Side-chain edits in a minibinder against a BLUF domain

Target, a BLUF domain-containing protein from Sphingomonadales: MTLQRLFYTSRIIDDDEVRGSTIARRIAEASAQRNAECGITGSLAYIDGHFIQVLEGEMYPLEDTFERICNDFRHREMKLIDYQAVPARLFPHWHMACITEQDEGLEGRGSSLSEIRLLSTLNVREALTAMLTLVDEAEAQALAA

Starting minibinder, 75 residues: MEELKPYPVTDIRLRGNEENIERLAKRLKENLKLPEGAELEVIEEPLDEEDREFFEDFDEPRRALYLRIRPKDRR

The predicted pose of the binder on its target:
Amino acid sequence: MTLQRLFYTSRIIDDDEVRGSTIARRIAEASAQRNAECGITGSLAYIDGHFIQVLEGEMYPLEDTFERICNDFRHREMKLIDYQAVPARLFPHWHMACITEQDEGLEGRGSSLSEIRLLSTLNVREALTAMLTLVDEAEAQALAA
Amino acid sequence: MEELKPYPVTDIRLRGNEENIERLAKRLKENLKLPEGAELEVIEEPLDEEDREFFEDFDEPRRALYLRIRPKDRR
């Protein structure tokens, strides 16, 4: 039993009138159900046409999931940034945390979301840290409610 | 519910643990649903400076592959 983390980015083709935040929420909801069944945890960020997703779990379920994502022709510029064994989950109680521009707690953090998109192209470690920070902030807001 | 649109699958970059990447690339080569008339080419890429700034400790060798999707029978 070896815990793995799979981290990727992609873009959604935005050539119709479908709102990206609505698509991302639907994907996160469907992912959460499947992830719960397969022991996968993770987070999904959607920022102005860019998906950034972290998945953690066992090797076989992760590869099934990534293969299904790659077969979803709504994505382009698929970039697996890292896939490796890890000592611990970053998102242990989220079957799929979802961070979008639609989250009111995150609207005032437009620069943070822009930083995640930039970081996903420059520095993987910093992108993971930024995603964890945003998930932690969203969790803190939910608990305060 | 919006239907999936058939977009051309663009190129895919894979980076990570060598064994994980090799296994995943084989799965994708066998199972990726390519557009009609397309094929998948697997290209080894060197790891660049940005990859070296990634400090998570790899106990295993690292590998980068570029999966190019291109027309079959280009004549």

The site spanned a target strand around K79–Y83, an acidic helix running through E63, F66 and C70, and a patch near V124. The binder's first strand paired with the target strand, its first helix lay against the acidic helix, and its F54 touched the patch. All structures and changes in binding described here were computed, and none was measured. Each candidate was made from, and compared with, the best design up to that point, called the working design. Edits always refer to the binder.

1. R13E/R15M/K33I/F54L increased predicted affinity and became the working design. On the binder's pairing strand, E13 removed a positive charge beside target K79, and M15 added a backbone hydrogen bond to target D82. Loop residue I33 kept the contacts with target N71. In the second helix, F54 had touched only target V124, whereas L54 lay against T121, L122 and V124 and bonded to the V124 backbone. Reduced repulsion and a closer fit were plausible causes, though no edit was isolated.

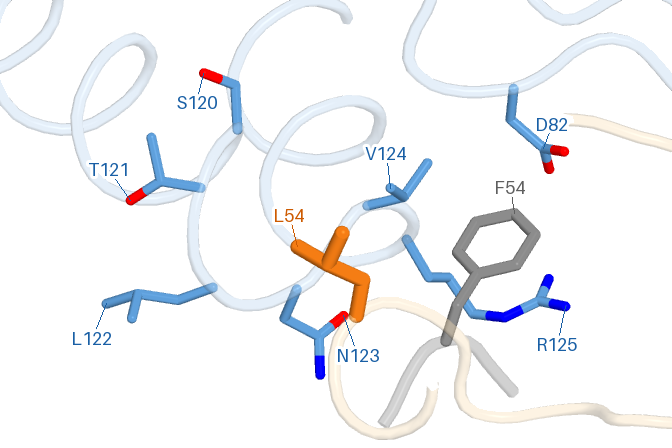
Binder edit F54L near target T121, L122 and V124, with the old side chain gray, the new one orange and target residues blue. Each close-up shows one of several predicted models, with close polar atoms joined by dashes; the text counts only contacts that most of the models share.

2. E13V/G16S/L32T/R62K was predicted to weaken binding. V13 preserved the strand pairing, but the smaller T32 no longer reached target C70, and K62 kept the salt bridge to target D82 without arginine's hydrogen bond to Q84. Beside the new S16, binder M15 and N17 lost backbone bonds to target D82 and Y83, suggesting that this end of the strand had loosened.

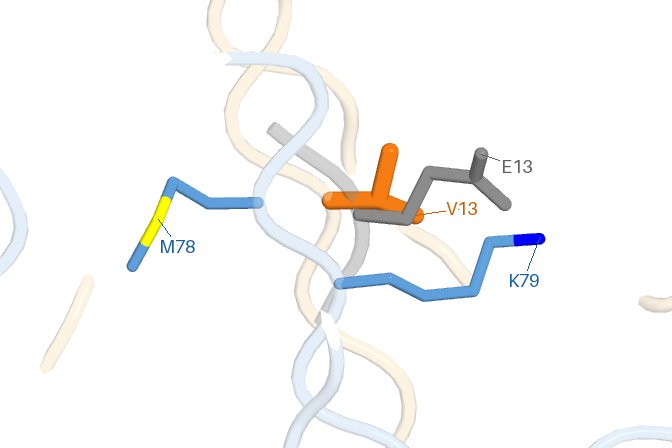
Binder edit E13V beside target M78 and K79.

3. With P8D/L14N/R27L/F55M, predicted affinity fell sharply. No reliable complex was modelled, so only the old contacts offered clues. Binder L14 had rested on target F66 and L80, a nonpolar surface ill suited to asparagine. R27, in the first helix, had formed salt bridges with target D64 and E67, which leucine could not supply.

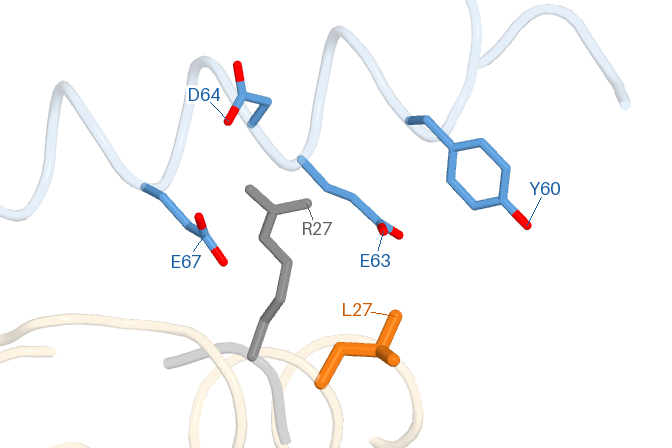
Binder edit R27L with target Y60, E63, D64 and E67.

4. E13M/M15F/E53K/R62K decreased predicted affinity. M13 made the same contacts as the glutamate. The bulkier F15 spread over target K79, L80 and I81 but lost the backbone bond to D82, and K62 again lacked the hydrogen bond to target Q84. The added nonpolar contact apparently did not make up for the losses.

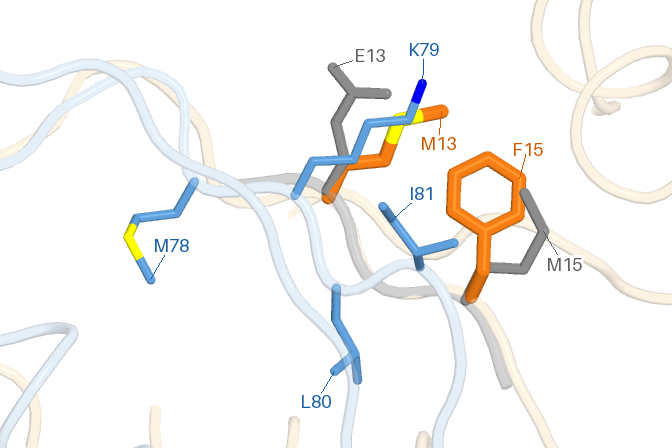
Binder edits M15F and E13M along target M78, K79, L80 and I81.

5. R23G/R27E/F55K/R62A was predicted to weaken binding greatly, and its placement on the target was uncertain. Binder R23 had paired with target E63, R27 with D64 and E67, and R62 with D82. Removing these arginines, and setting a glutamate against the acidic helix, probably destroyed the charge match.

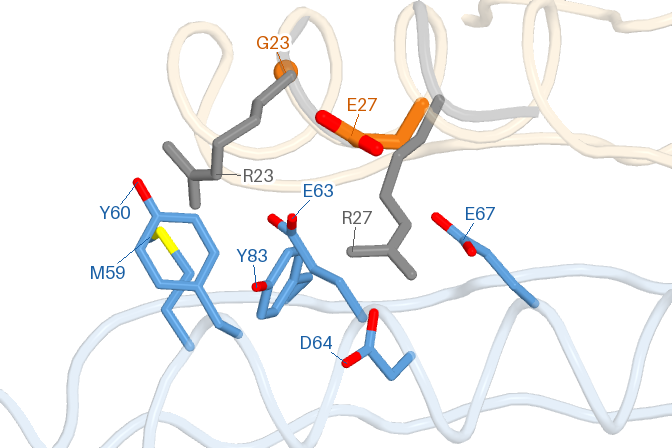
Binder edits R27E and R23G facing target E63, D64 and E67.

6. For L24M/L32F/E60W/R62K, predicted affinity decreased steeply. In the first helix, M24 still touched target E63 and F66 but exchanged Y83 for E67, while F32 stayed on C70. W60 settled against target D82, and K62 lost all stable contact with the target. The tryptophan may have obstructed the salt bridge, since lysine had retained it in candidates 2 and 4.

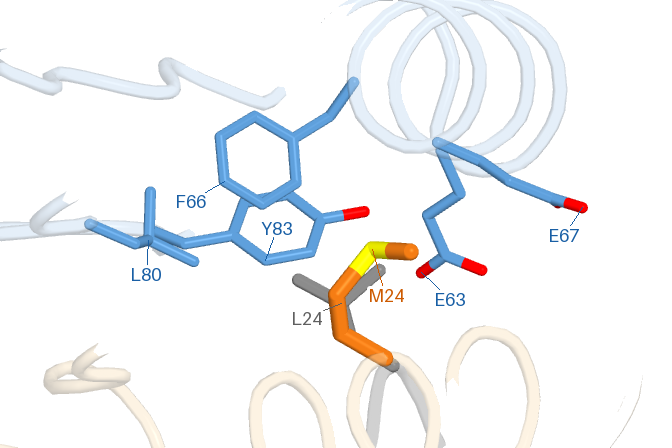
Binder edit L24M among target E63, F66, E67 and Y83.

7. L14F/M15Q/L28R/F55M brought a large decrease in predicted affinity. F14 kept target L80 but lost F66, Q15 lost the backbone bond to target D82, and M55 only grazed V124. R28 gained a salt bridge to target E67 and a hydrogen bond to N71, yet binder R27 lost its own bridge to E67. The arginines may have competed for that carboxylate.

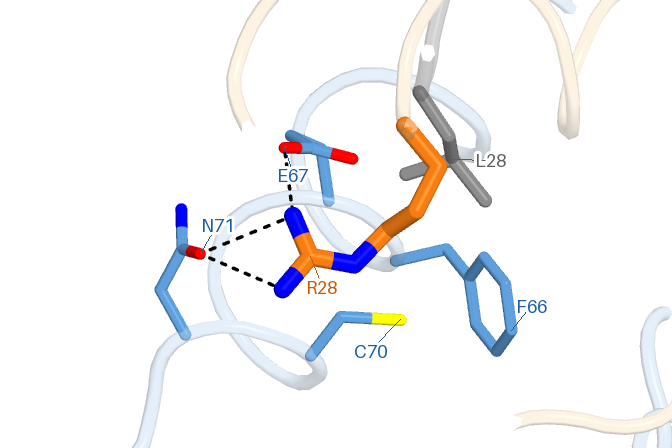
Binder edit L28R near target E67, C70 and N71.

8. T10D/D11Q/E13D/G16R was predicted to weaken binding severely, leaving no dependable model of the complex. All these edits lay on the pairing strand, where T10 had bonded to the backbone of target E77 and G16 had sat near D82 and Y83. Aspartate generally favors strands poorly, and arginine needs far more room than glycine, so pairing may have been disrupted.

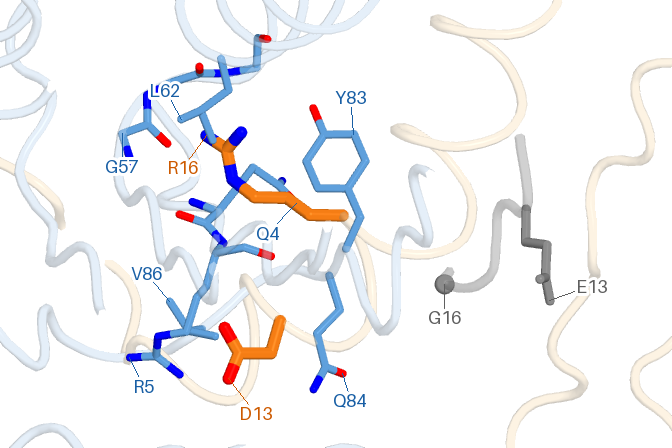
Binder edits E13D and G16R, overlaid on the working design's pose, with target Q4, M59, Y83 and Q84.

9. Predicted affinity dropped far with G16R/N20H/L32I/F55Y, and the binder could not be placed with confidence. N20, in the first helix, had hydrogen-bonded to target Q4 and the Y83 backbone, an arrangement that a histidine ring might not reproduce. G16R also recurred here, making crowding at the strand another possible cause.

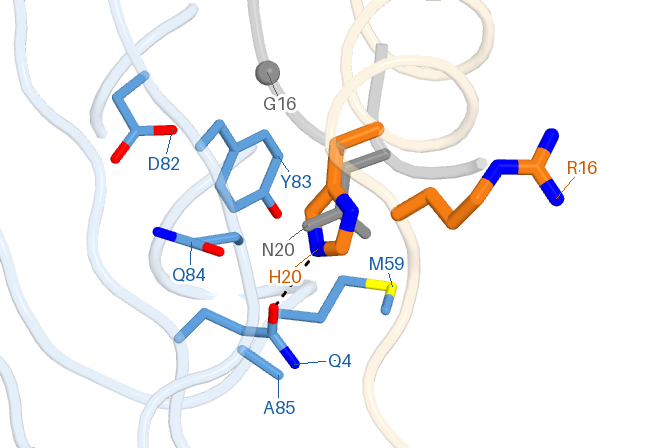
Binder edits N20H and G16R near target Q4, D82, Y83 and Q84.

10. E13G/L24F/L32D/I33G greatly decreased predicted affinity and yielded no trustworthy binding geometry. Binder L24 had fitted among target E63, F66 and Y83, where phenylalanine may have been too large. D32 put a charge in place of the leucine on target C70, and the glycines probably made the strand and loop more flexible.

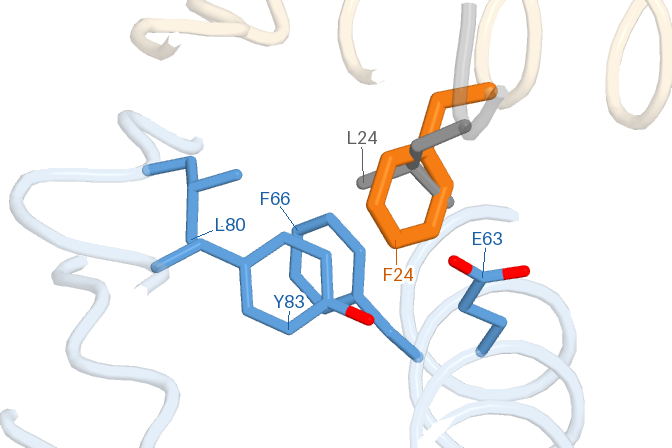
Binder edit L24F among target E63, F66, L80 and Y83.

11. T10R/E45R/E56D/L67V was predicted to strengthen binding and was carried forward as the working design. R10 gave up threonine's contacts with target R76 and E77 and bonded to the C70 backbone instead. The shorter loop residue D56 kept the hydrogen bond to target N123 and the salt bridge to R125, but no longer lay close to E126, which plausibly eased repulsion. Binder M15 gained contact with target I81. Positions 45 and 67 made no lasting target contact, so any contribution from them was unexplained.

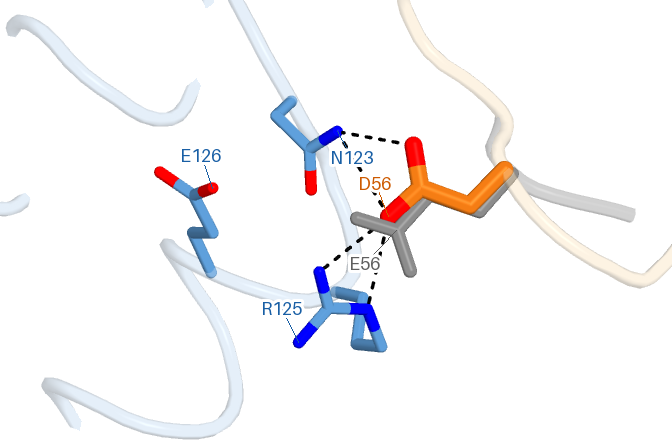
Binder edit E56D with target N123, R125 and E126.

12. E13Y/M15R/I33K/F55Y lowered predicted affinity. Y13 and K33 retained the existing contacts, and R15 added a hydrogen bond to the backbone of target I81. Y55 bonded to that backbone too, but left target V124. The contacts did not clearly explain the decrease, although the binder had lost a negative charge and gained a positive one near target K79.

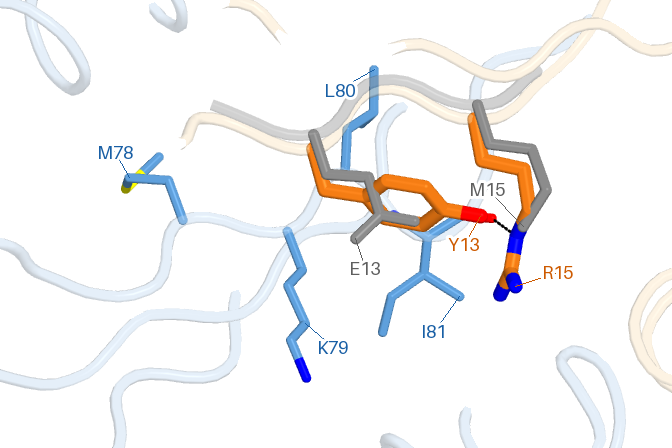
Binder edits M15R and E13Y beside target K79, L80 and I81.

13. E13Q/M15N/R23W/E53F was predicted to weaken binding. Q13 preserved the pairing, but N15 lost target I81 and the backbone bond to D82. W23 scarcely reached target E63, where arginine had formed a salt bridge while also touching M59. F53 met target T121 as binder L54 left T121 and L122, so that new contact was more an exchange than a gain.

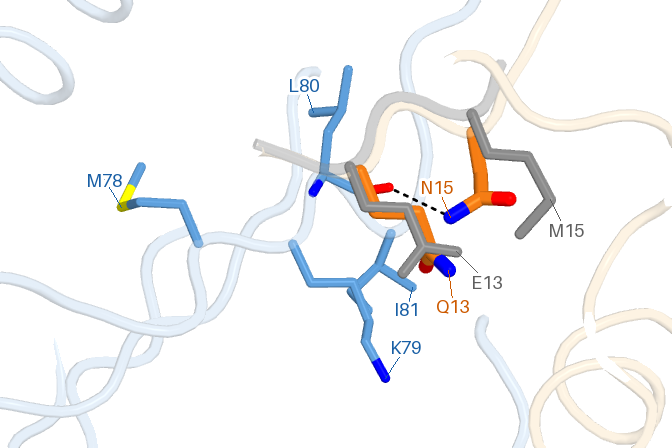
Binder edits M15N and E13Q along target M78, K79, L80 and I81.

14. E13I/F55Y/D56P/E60R left predicted affinity about the same, and the working design was retained. I13 kept the pairing, and Y55 bonded to the backbone of target I81 while staying on V124. P56 gave up target N123 and R125, binder L54 left T121 and L122, and M15 lost its backbone bond to D82. A new salt bridge from binder D51 to target K79 may have helped offset these losses.

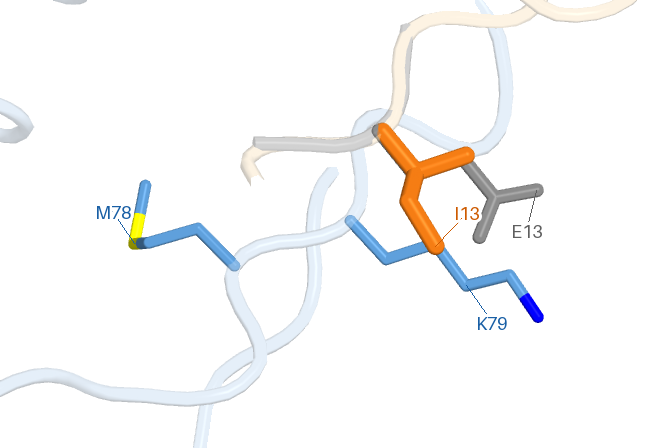
Binder edit E13I next to target M78 and K79.

15. R10K/L14N/D57P/E60M caused a steep fall in predicted affinity, with no convincing complex. Binder positions 57 and 60 had made little target contact, while R10 had bonded to the C70 backbone. As in candidate 3, asparagine replaced the leucine lying on target F66 and L80, making L14N a likely but unproven cause.

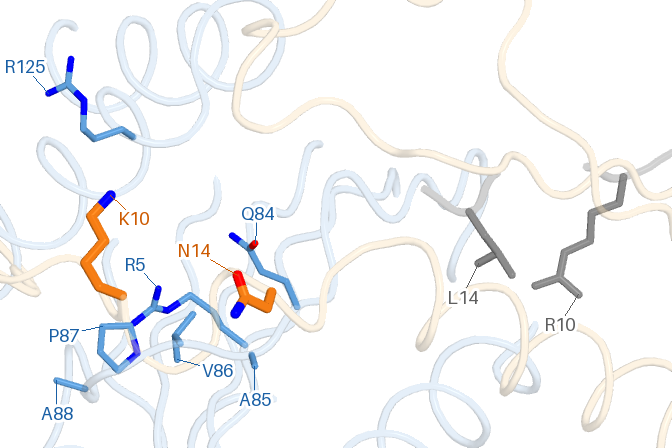
Binder edits L14N and R10K, overlaid on the working design's pose, with target R5, Q84, V86 and R125.

16. M15R/R23Y/L32Y/D56G was predicted to weaken binding drastically, and the new contacts could not be established. Tyrosine could not replace R23's salt bridge to target E63, and might have been too bulky at position 32, against target C70. These seemed the likelier causes, since R15 had been present in the starting design and D56 had been replaced in candidate 14 without a net loss.

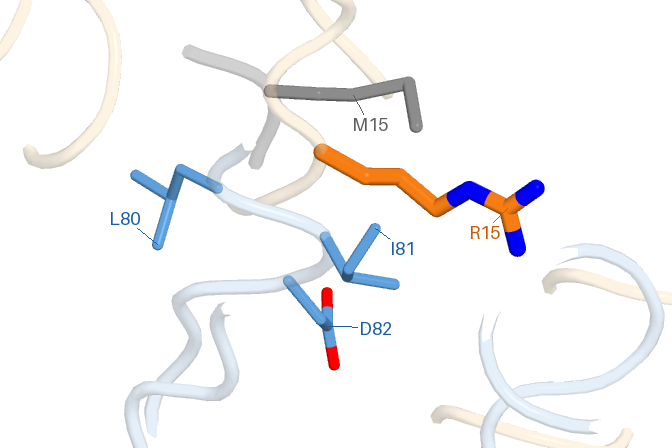
Binder edit M15R with target L80, I81 and D82.

17. With N20I/I21V/L32M/L54W, predicted affinity decreased greatly. I20 still touched target Y83 but could not make asparagine's hydrogen bonds to Q4 and the Y83 backbone. Binder M15 and N17 also lost their backbone bonds to target D82 and Y83. M32 stayed on target C70, and W54 spread over I81, L122, N123 and V124 but lost the V124 backbone bond. Broader packing apparently could not replace this polar network.

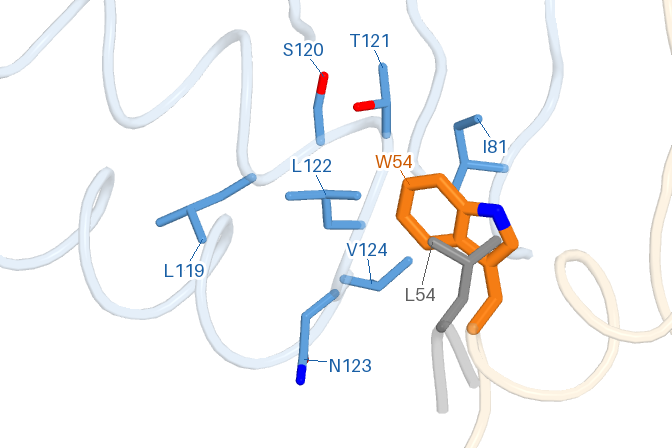
Binder edit L54W near target I81, T121, L122, N123 and V124.

Candidate 11 was the best design overall. It combined T10R/R13E/R15M/K33I/E45R/F54L/E56D/L67V, and was predicted to bind more strongly than the starting minibinder.

Final sequence: MEELKPYPVRDIELMGNEENIERLAKRLKENLILPEGAELEVIERPLDEEDRELFDDFDEPRRALYVRIRPKDRR

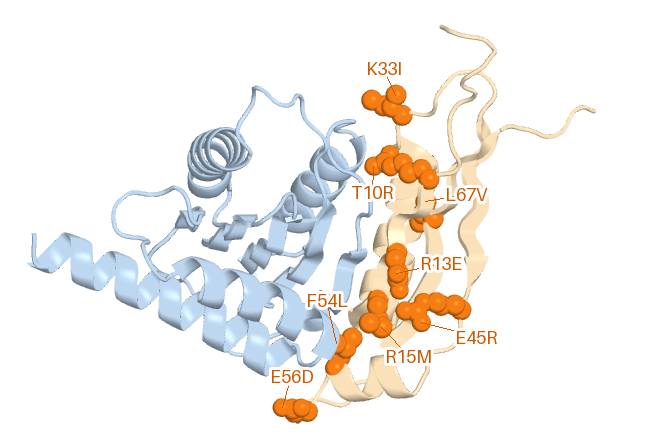
The final complex, with the target pale blue, the binder pale orange and side chains that differ from the start as orange spheres.

Because edits came in groups, the preferences at single positions remained inferences. The predictions favored a binder strand paired with target M78, L80, D82 and Y83, with leucine at binder position 14 against target F66 and L80, methionine at 15 and glycine at 16. Binder position 13 kept its pairing with many side chains, and glutamate there avoided a like charge beside target K79. In the binder's first helix and the following loop, the predictions favored N20 for its hydrogen bonds, R23 and R27 against the target's acidic helix, and leucines at 24, 28 and 32 over target F66, C70 and their neighbors. They also favored binder R62 at target D82 and Q84, R10 at the C70 backbone, and L54, F55 and a short acidic D56 along target T121–R125, although D56 appeared replaceable. They disfavored candidates that put polar side chains on the nonpolar contacts, added bulk at binder positions 16 or 24, replaced N20, or removed the arginines facing the target's carboxylates.